User: The target is thiopurine S-methyltransferase from Azotobacter vinelandii: MHEDFWQARWARDEIGFHQAQVNPYLSRHWPTLGLAPGSRVLVPLCGKSLDLAWLAGQGFAVLGVELAEKAVRDFFDEQRLIPQVDSQGVFRVYRVGSLEIRCGDFFALSAADVADCRGLYDRAALIALPTEMRERYAAHLSAILPSGCRGLLVCLDYDQTRMGGPPFAVDDHEVRRLLGTDWQVRLLEAPDVLRENWKFLQRGLDRLEERVYRLERR

The starting nanobody, numbered sequentially along its chain, is: QVQLVESGGGLVQPGGSLRLSCAASGFSSFFLLINRMGWFRQAPGQGLEAVAAIYWYGDKTYYADSVKGRFTISRDNSKNTLYLQMNSLRAEDTAVYYCAAEAISAANYFDYVDYWGQGTLVTVSS

Structure prediction before any mutation:
Amino acid sequence: MHEDFWQARWARDEIGFHQAQVNPYLSRHWPTLGLAPGSRVLVPLCGKSLDLAWLAGQGFAVLGVELAEKAVRDFFDEQRLIPQVDSQGVFRVYRVGSLEIRCGDFFALSAADVADCRGLYDRAALIALPTEMRERYAAHLSAILPSGCRGLLVCLDYDQTRMGGPPFAVDDHEVRRLLGTDWQVRLLEAPDVLRENWKFLQRGLDRLEERVYRLERR
Amino acid sequence: QVQLVESGGGLVQPGGSLRLSCAASGFSSFFLLINRMGWFRQAPGQGLEAVAAIYWYGDKTYYADSVKGRFTISRDNSKNTLYLQMNSLRAEDTAVYYCAAEAISAANYFDYVDYWGQGTLVTVSS
């Protein structure tokens, strides 16, 4: 019975303030990809993540894709940046310096749009999707990104029968099933982070792994 | 703009039935994904009570003991709509019923964000 979870005010206490820190797996592992300075990096489902600003601050040309225009506007407001806004096909395109966010449907992004991308950062994108959409997403990434593209992928692994998601559990077998044909897939680390995540503890999980993968497009 | 809009409230006699609907808009498959939706109610002078909830992907449900066997929560993901079928209504079911959505942000998947409707009044009276 989960009434106590809901009566703890499901959100009236507003636990949902973001924490404005760059993801530690990104800062730790991104340099090991060996991408040349100025390389273009695709960040699907980027939201208003500080990771975009971090990548741009490291000298990369960042291409974010995000459907929700409010999230895109909030990102630039919070970074105190004034973007140039244009239209390109079905996308509204927000640009400042080497940072570009395309507001629109990820599936409208073509191989021509990302032909020069040499990097990929997938955090919270793959695990946000239910199974059928996850398959479609992975297939689309593989179809549009060029050979030799290198990336980081962050997933969660937990007993999906105990928590329905999102975020969904995407275990090692699923990662390799989705990406292994078109990508070299290497696990970098898989710490158990359950103790730091009380909401997941309250759902009865006994394990919660964040799994960090290095990807290279074949 | 995220919105939850309830409908289907009204006046009904004891033993009667009502079906509540909640239309959800402004959620997306990439930025704001619904994790769970639920119904809460507040009788005059009372606190907020969780009535029923359902996971948006899957069929796990929860019901308050006071409504088990009488109320059924359901959803139609193609319409982004949540339902509450209320049968065998009693005077103590009189309340404003609120739709709520627990959503995940792609940017911060350990922090859930909640959205609430404006409520719809259900009055059970002869």

Expert: Every structure and binding effect here is computed, reflecting how a prediction model judges the interface, rather than measured.

User: What does Y112F in the binder's CDR3 do?

Expert: It is predicted to bind far better and becomes the working design. Y112 rests against target K199 and R203; F112 keeps both and adds P167 and F200. Losing the hydroxyl probably lets the ring settle against these nonpolar side chains. Binder N35 also gains hydrogen bonds to the target backbone at G164 and P166.

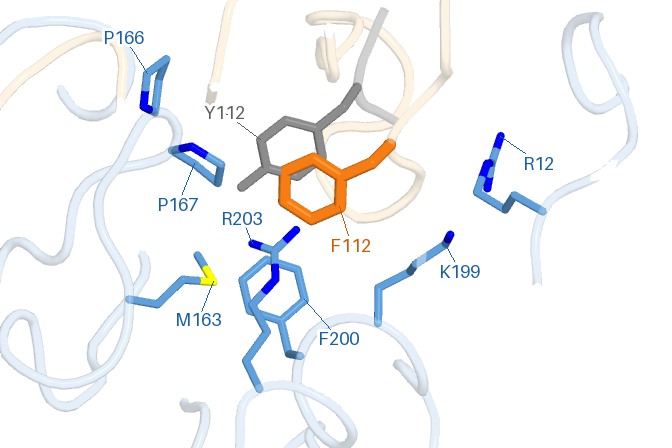
Y112F, with the old side chain gray, the new one orange, and target residues including P167, K199, F200 and R203 blue. These views use one predicted model apiece and draw its polar contacts as dashes; the discussion ignores those that don't recur across predictions.

User: What about S29E, F30S and R36T in CDR1, with Y55G in CDR2?

Expert: Predicted binding is far worse, so the working design stays. Binder F30 had touched target L45 and L67, and binder Y55 lay against target G164. Removing both rings may cost packing, but the variant has no reliable pose, and no single mutation can be blamed.

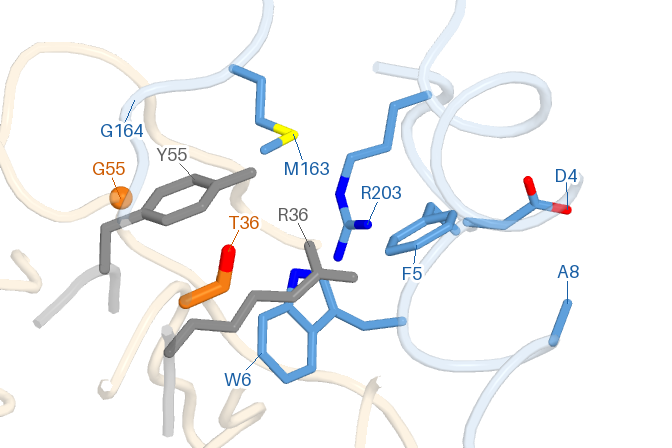
R36T and Y55G, with target W6, G164 and R203.

User: And R36L alone?

Expert: It probably binds worse, by the prediction, and is dropped. Leucine removes a positive charge near target R203 and touches target M1 and W6. However, the pose shifts and binder A53 and Y62 lose target F5, which may outweigh the relief.

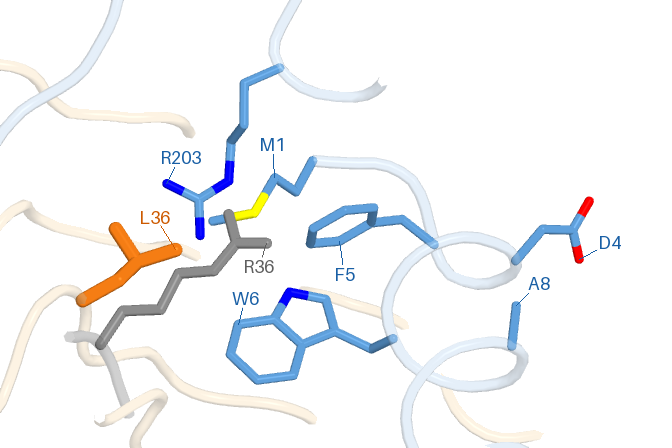
R36L, with target M1, F5, W6 and R203.

User: How do F31L and N35P in CDR1 fare with Y109W and F110G in CDR3?

Expert: This variant is predicted to bind far worse and is set aside. It cannot be placed with confidence, so only the old contacts offer clues. Proline cannot supply N35's hydrogen bonds, tryptophan lacks the hydroxyl with which Y109 likely bonds to target E210, and glycine removes the ring lying against target L156, F200 and L208. Any of these could matter.

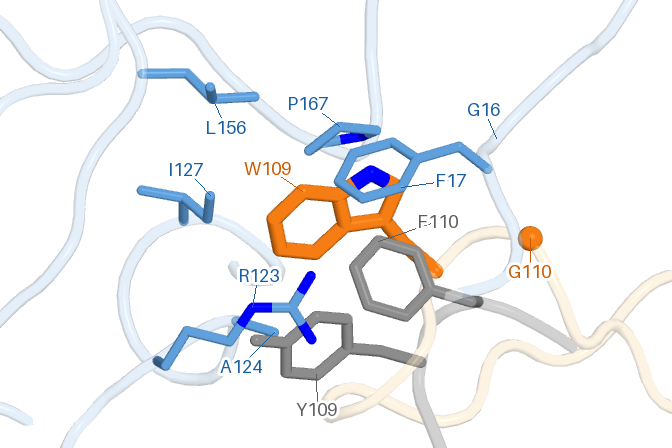
Y109W and F110G, with the old binder laid onto the new pose beside target R123, I127 and L156.

User: What if R36T comes with S105R and D114F in CDR3?

Expert: The variant is predicted to bind slightly better, and all three mutations enter the working design. None of the new side chains makes a steady contact, and D114's salt bridge to target R9 disappears. Less repulsion between binder R36 and target R203 is a plausible benefit, though R36L suggests that removing the charge is not sufficient.

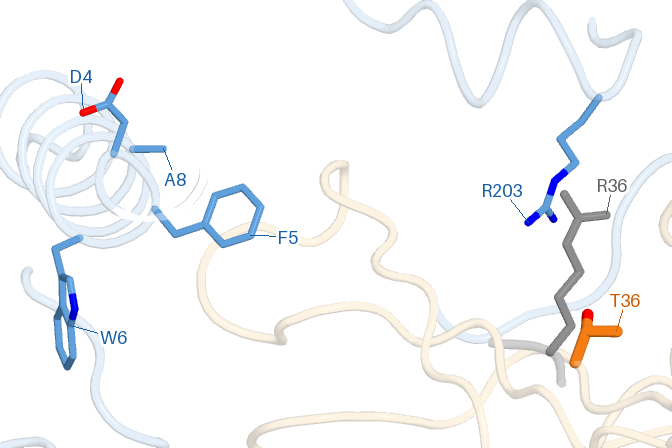
R36T, with target F5, W6 and R203.

User: Next, F30N, F110L and F112W?

Expert: Predicted binding is about the same, so none is kept. N30 trades target L45 and L67 for a hydrogen bond to K70. L110 holds target L156, N197 and F200 but loses V193, L208 and E210, while the larger W112 reaches target M163. Gains and losses may cancel.

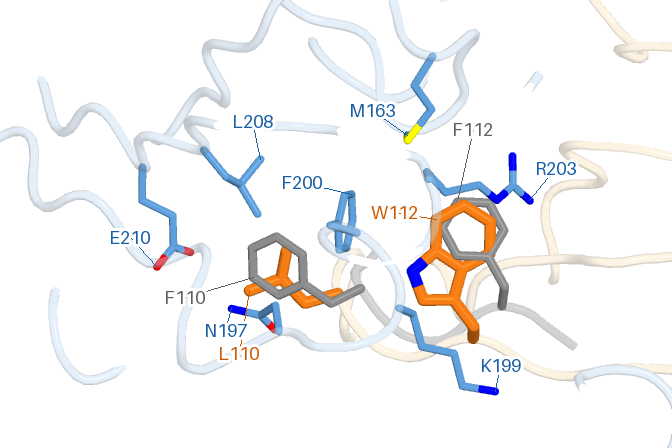
F112W and F110L, with target M163, N197 and F200.

User: Does A107S in CDR3 change anything?

Expert: It is predicted to bind about as well, and A107 stays. Both residues hydrogen-bond to target R123 through their own backbone, which needs no particular side chain. The pose shifts and binder K60 loses its bond to target T161, without an evident net cost.

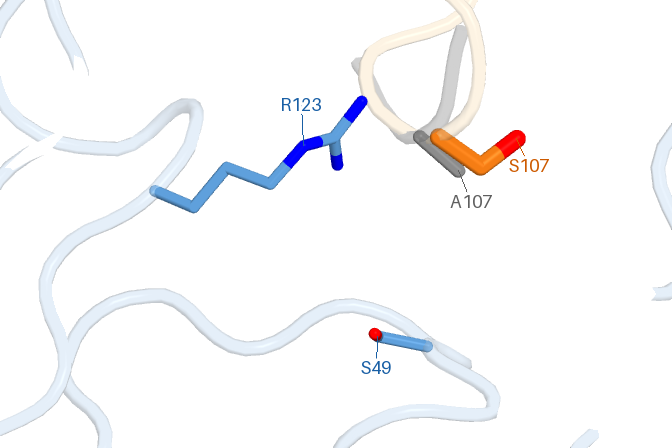
A107S, with target S49 and R123.

User: What about L33I in CDR1, with I104L and F110Y in CDR3?

Expert: Together they are predicted to bind worse and are discarded. I33 loses target A128, while L104 keeps target P166 and P167. Y110 hydrogen-bonds to target E210 but gives up L156, V193 and L208. A hydroxyl may suit that greasy patch poorly, although this variant does not isolate it.

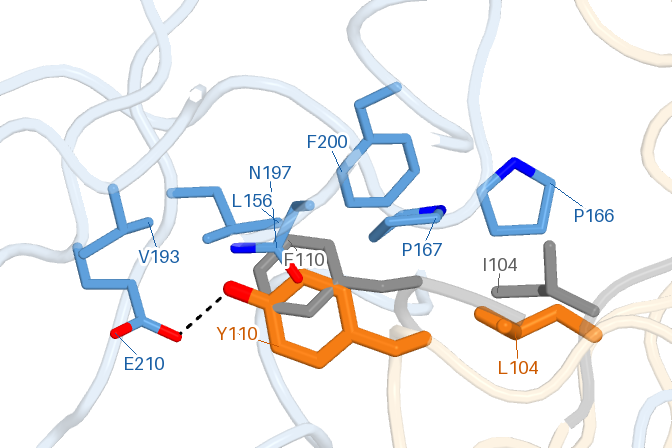
F110Y and I104L, with target L156, P166, P167 and E210.

User: And F31G, Y55E and A107S?

Expert: The prediction is worse binding, so the working design stands. Glycine loses F31's contacts with target K48 and A71, and E55 replaces ring packing at target G164 with a hydrogen bond to its backbone. S107 adds a bond to target H18, and the pose moves. Since A107S alone is neutral, the lost rings are the likelier cause.

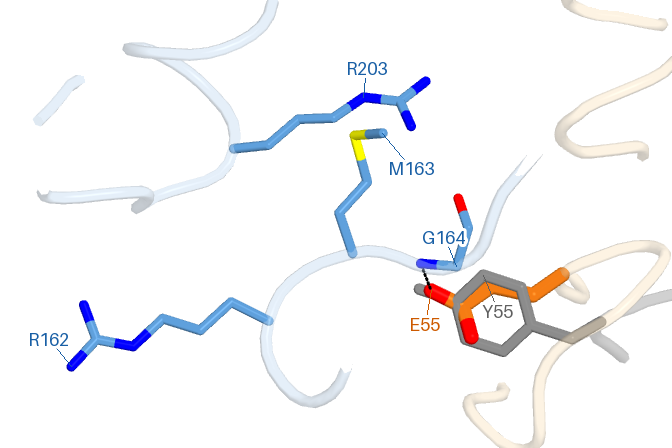
Y55E, with target R162, M163 and G164.

User: How about I104V, F110L and V113T, all in CDR3?

Expert: The variant is predicted to bind much the same and is not adopted. In a shifted pose, V104 keeps target P167 but loses P166, L110 again covers less of its patch, and position 113 has no lasting contact before or after. Modest trimming of these nonpolar side chains seems tolerated.

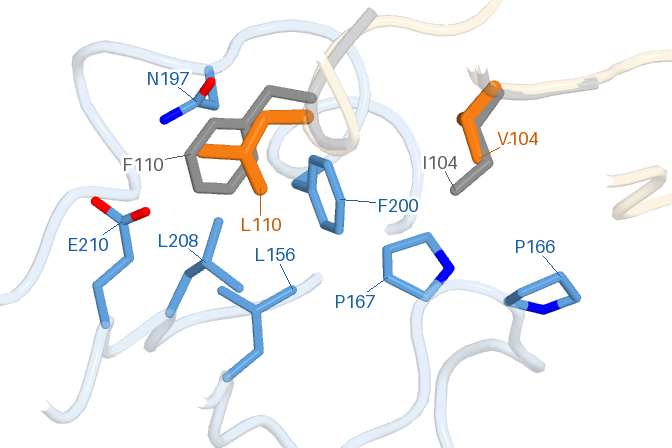
F110L and I104V, with target L156, P166, P167 and F200.

User: Suppose I104V and V113T come with S29E and, in CDR3, A106I?

Expert: Slightly better binding is predicted, making this the working design. E29 grazes target A68, K70 and A71, where the lysine may favor its negative charge. V104 holds target P167, I106 only brushes target A124, and T113 now meets target E14. Binder F114 and W116 also gain target R9 and W10, respectively. The benefit cannot be assigned to one mutation.

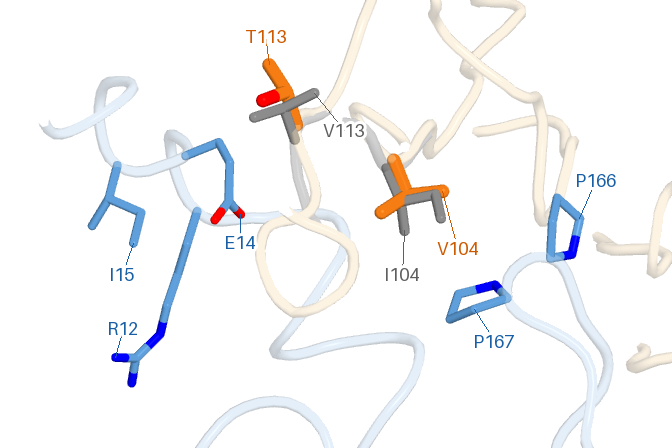
I104V and V113T, with target E14, P166 and P167.

User: What do R105V, A107W and F114Y do?

Expert: They leave predicted binding essentially unchanged and are not carried forward. V105 touches target F17 as arginine did. W107 keeps the backbone bond to target R123 and adds G47 and K48, while Y114 keeps target W10 and swaps R9 for D13. Extra contact does not necessarily improve an interface.

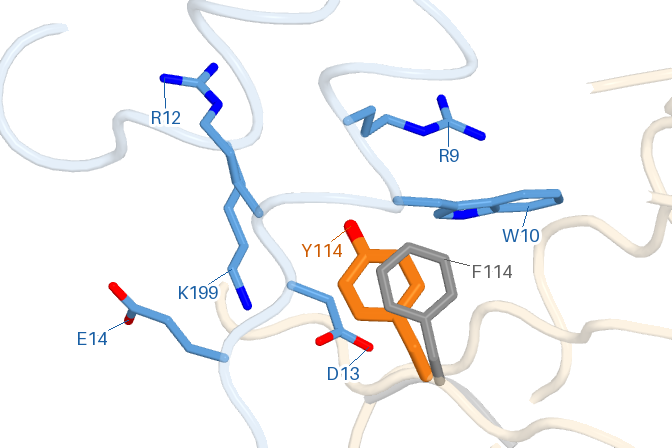
F114Y, with target R9, W10 and D13.

User: And F31L, Y55N and F112Y?

Expert: This combination is predicted to bind far worse and is rejected. No dependable pose emerges. Previously F31 touched target G47, E66 and A71, Y55 touched target M1, M163 and G164, and F112 lay against target F200 and R203. Restoring the hydroxyl reverses the favorable Y112F, making it a strong suspect, though the two lost rings may contribute.

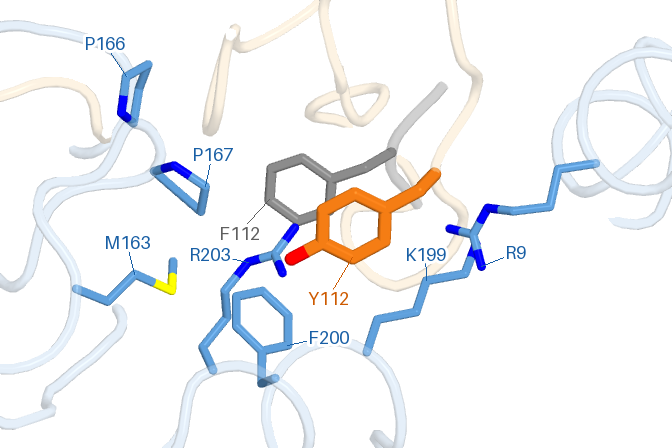
F112Y, with target P167, K199, F200 and R203.

User: What about K60V in CDR2, with V104M and F114Q?

Expert: Binding is predicted to stay about level, so nothing changes in the working design. V60 loses the hydrogen bond to target T161's backbone, M104 regains target P166, and Q114 exchanges packing on target R9 and W10 for bonds to the backbone of F5 and W6. The pose shifts, and these trades may offset each other.

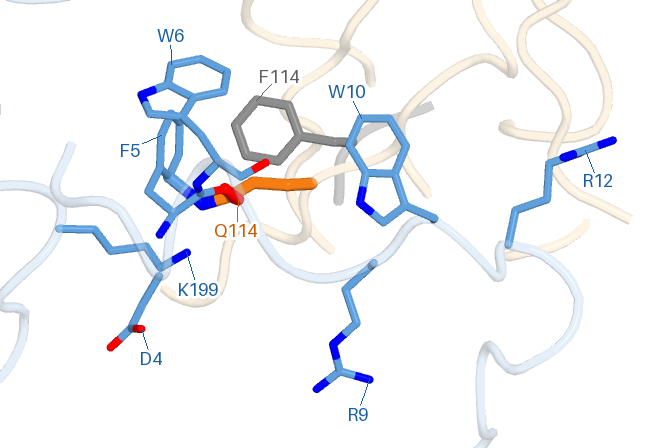
F114Q, with target F5, W6, R9 and W10.

User: How do N35V and T36Y fare with T61L and Y62N in CDR2?

Expert: They are predicted to bind worse and are left out. V35 touches target P166 but cannot replace the asparagine's hydrogen bonds to target G164, P166 and R203, a plausible cause. Y36 still meets target W6, L61 makes no steady contact, and position 62 moves from target E3 to M1.

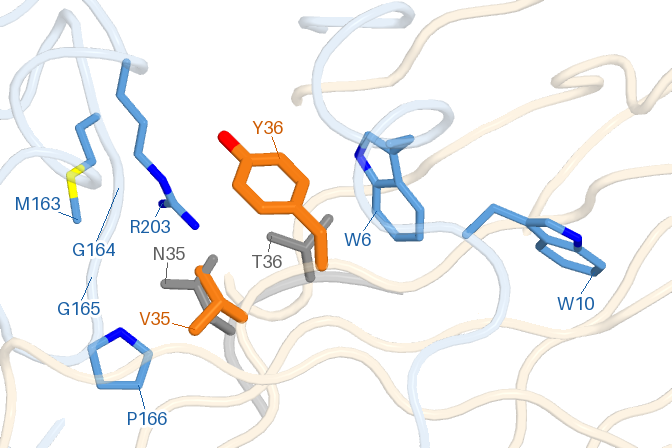
N35V and T36Y, with target W6, G164, P166 and R203.

User: What happens with K60S, T61L, Y62M and F110M?

Expert: No real change in binding is predicted, and the working design remains. S60 bonds to the target backbone at M1 instead of T161, L61 skims target M1, and M62 spreads over target M1, E3, W6 and Q7. M110 keeps the phenylalanine's contacts except target L156, suggesting that a flexible nonpolar chain can stand in for the ring.

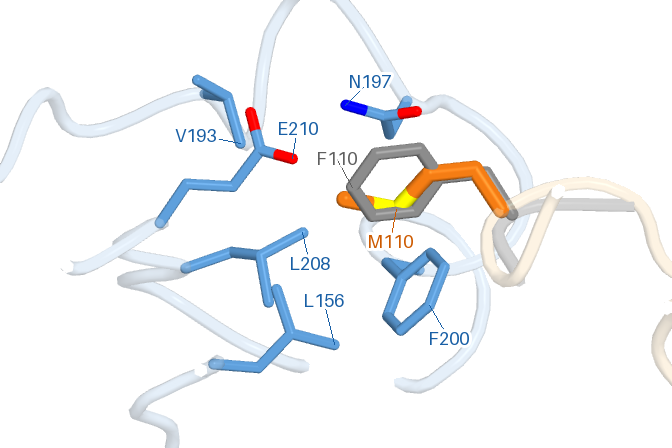
F110M, with target L156, F200, L208 and E210.

User: And N35R, Y55R and R105S?

Expert: This variant is predicted to bind similarly, so it is not taken up. The pose shifts, but R35 preserves the bonds to the target backbone at G164 and P166, despite nearing the like charge of target R203. R55 still lies along target M163 and G164 and bonds to the backbone of Q160 and T161, while S105 loses target F17. Arginine's long chain and hydrogen-bond donors apparently cover the old roles at 35 and 55.

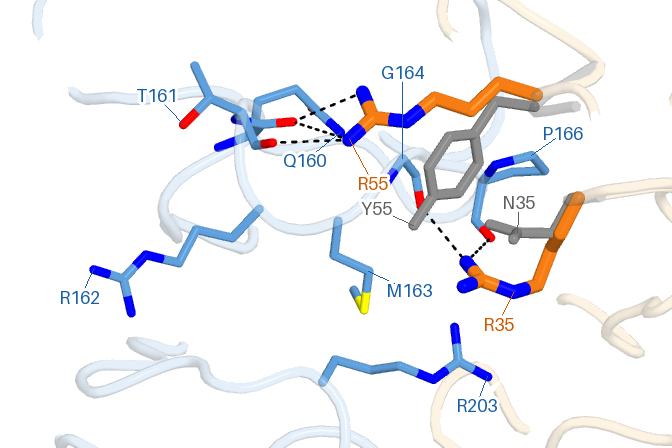
N35R and Y55R, with target Q160, T161, G164, P166 and R203.

User: Which design comes out best, and what does this target want?

Expert: The best is the last working design: QVQLVESGGGLVQPGGSLRLSCAASGFSEFFLLINTMGWFRQAPGQGLEAVAAIYWYGDKTYYADSVKGRFTISRDNSKNTLYLQMNSLRAEDTAVYYCAAEAVRIANYFDFTFYWGQGTLVTVSS

It carries S29E, R36T, I104V, S105R, A106I, Y112F, V113T and D114F. It is predicted to bind far better than the start, with moderate confidence in the modelled interface.

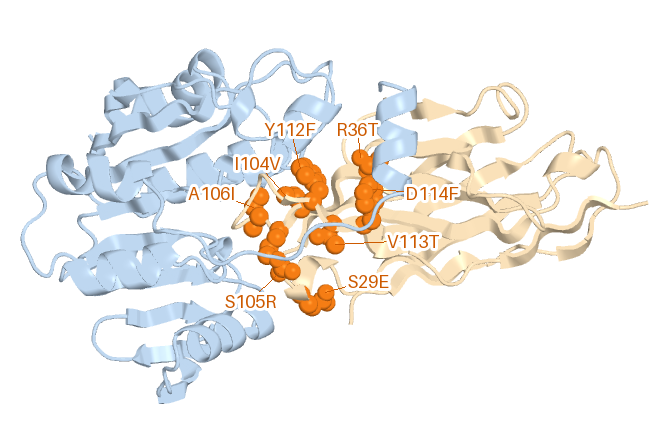
The whole final complex, with the target pale blue, the binder pale orange, and side chains that differ from the start as orange spheres.

The predictions favor a CDR3 that presents nonpolar side chains around target L156, P167 and F200. The clearest preference is phenylalanine over tyrosine at binder position 112, where tryptophan also appears tolerated. Position 110 accepts phenylalanine, leucine or methionine, and 104 accepts valine, isoleucine or methionine. Binder Y109 packs broadly and bonds to target E210, though it is never changed alone.

Along the target loop from M163 to P166, the predictions favor a hydrogen-bond donor at binder position 35 and a large side chain, tyrosine or arginine, at 55. Binder L33 and Y57 also rest on this loop, and E102 forms salt bridges with target R9 and R203. Positions 60, 105, 107 and 114 are more permissive.

The predictions argue most directly against tyrosine at 112. They also disfavor glycine or tyrosine at 110, valine or proline at 35, smaller residues at 55, and replacing binder F31, although those cautions rest on variants with several mutations at once.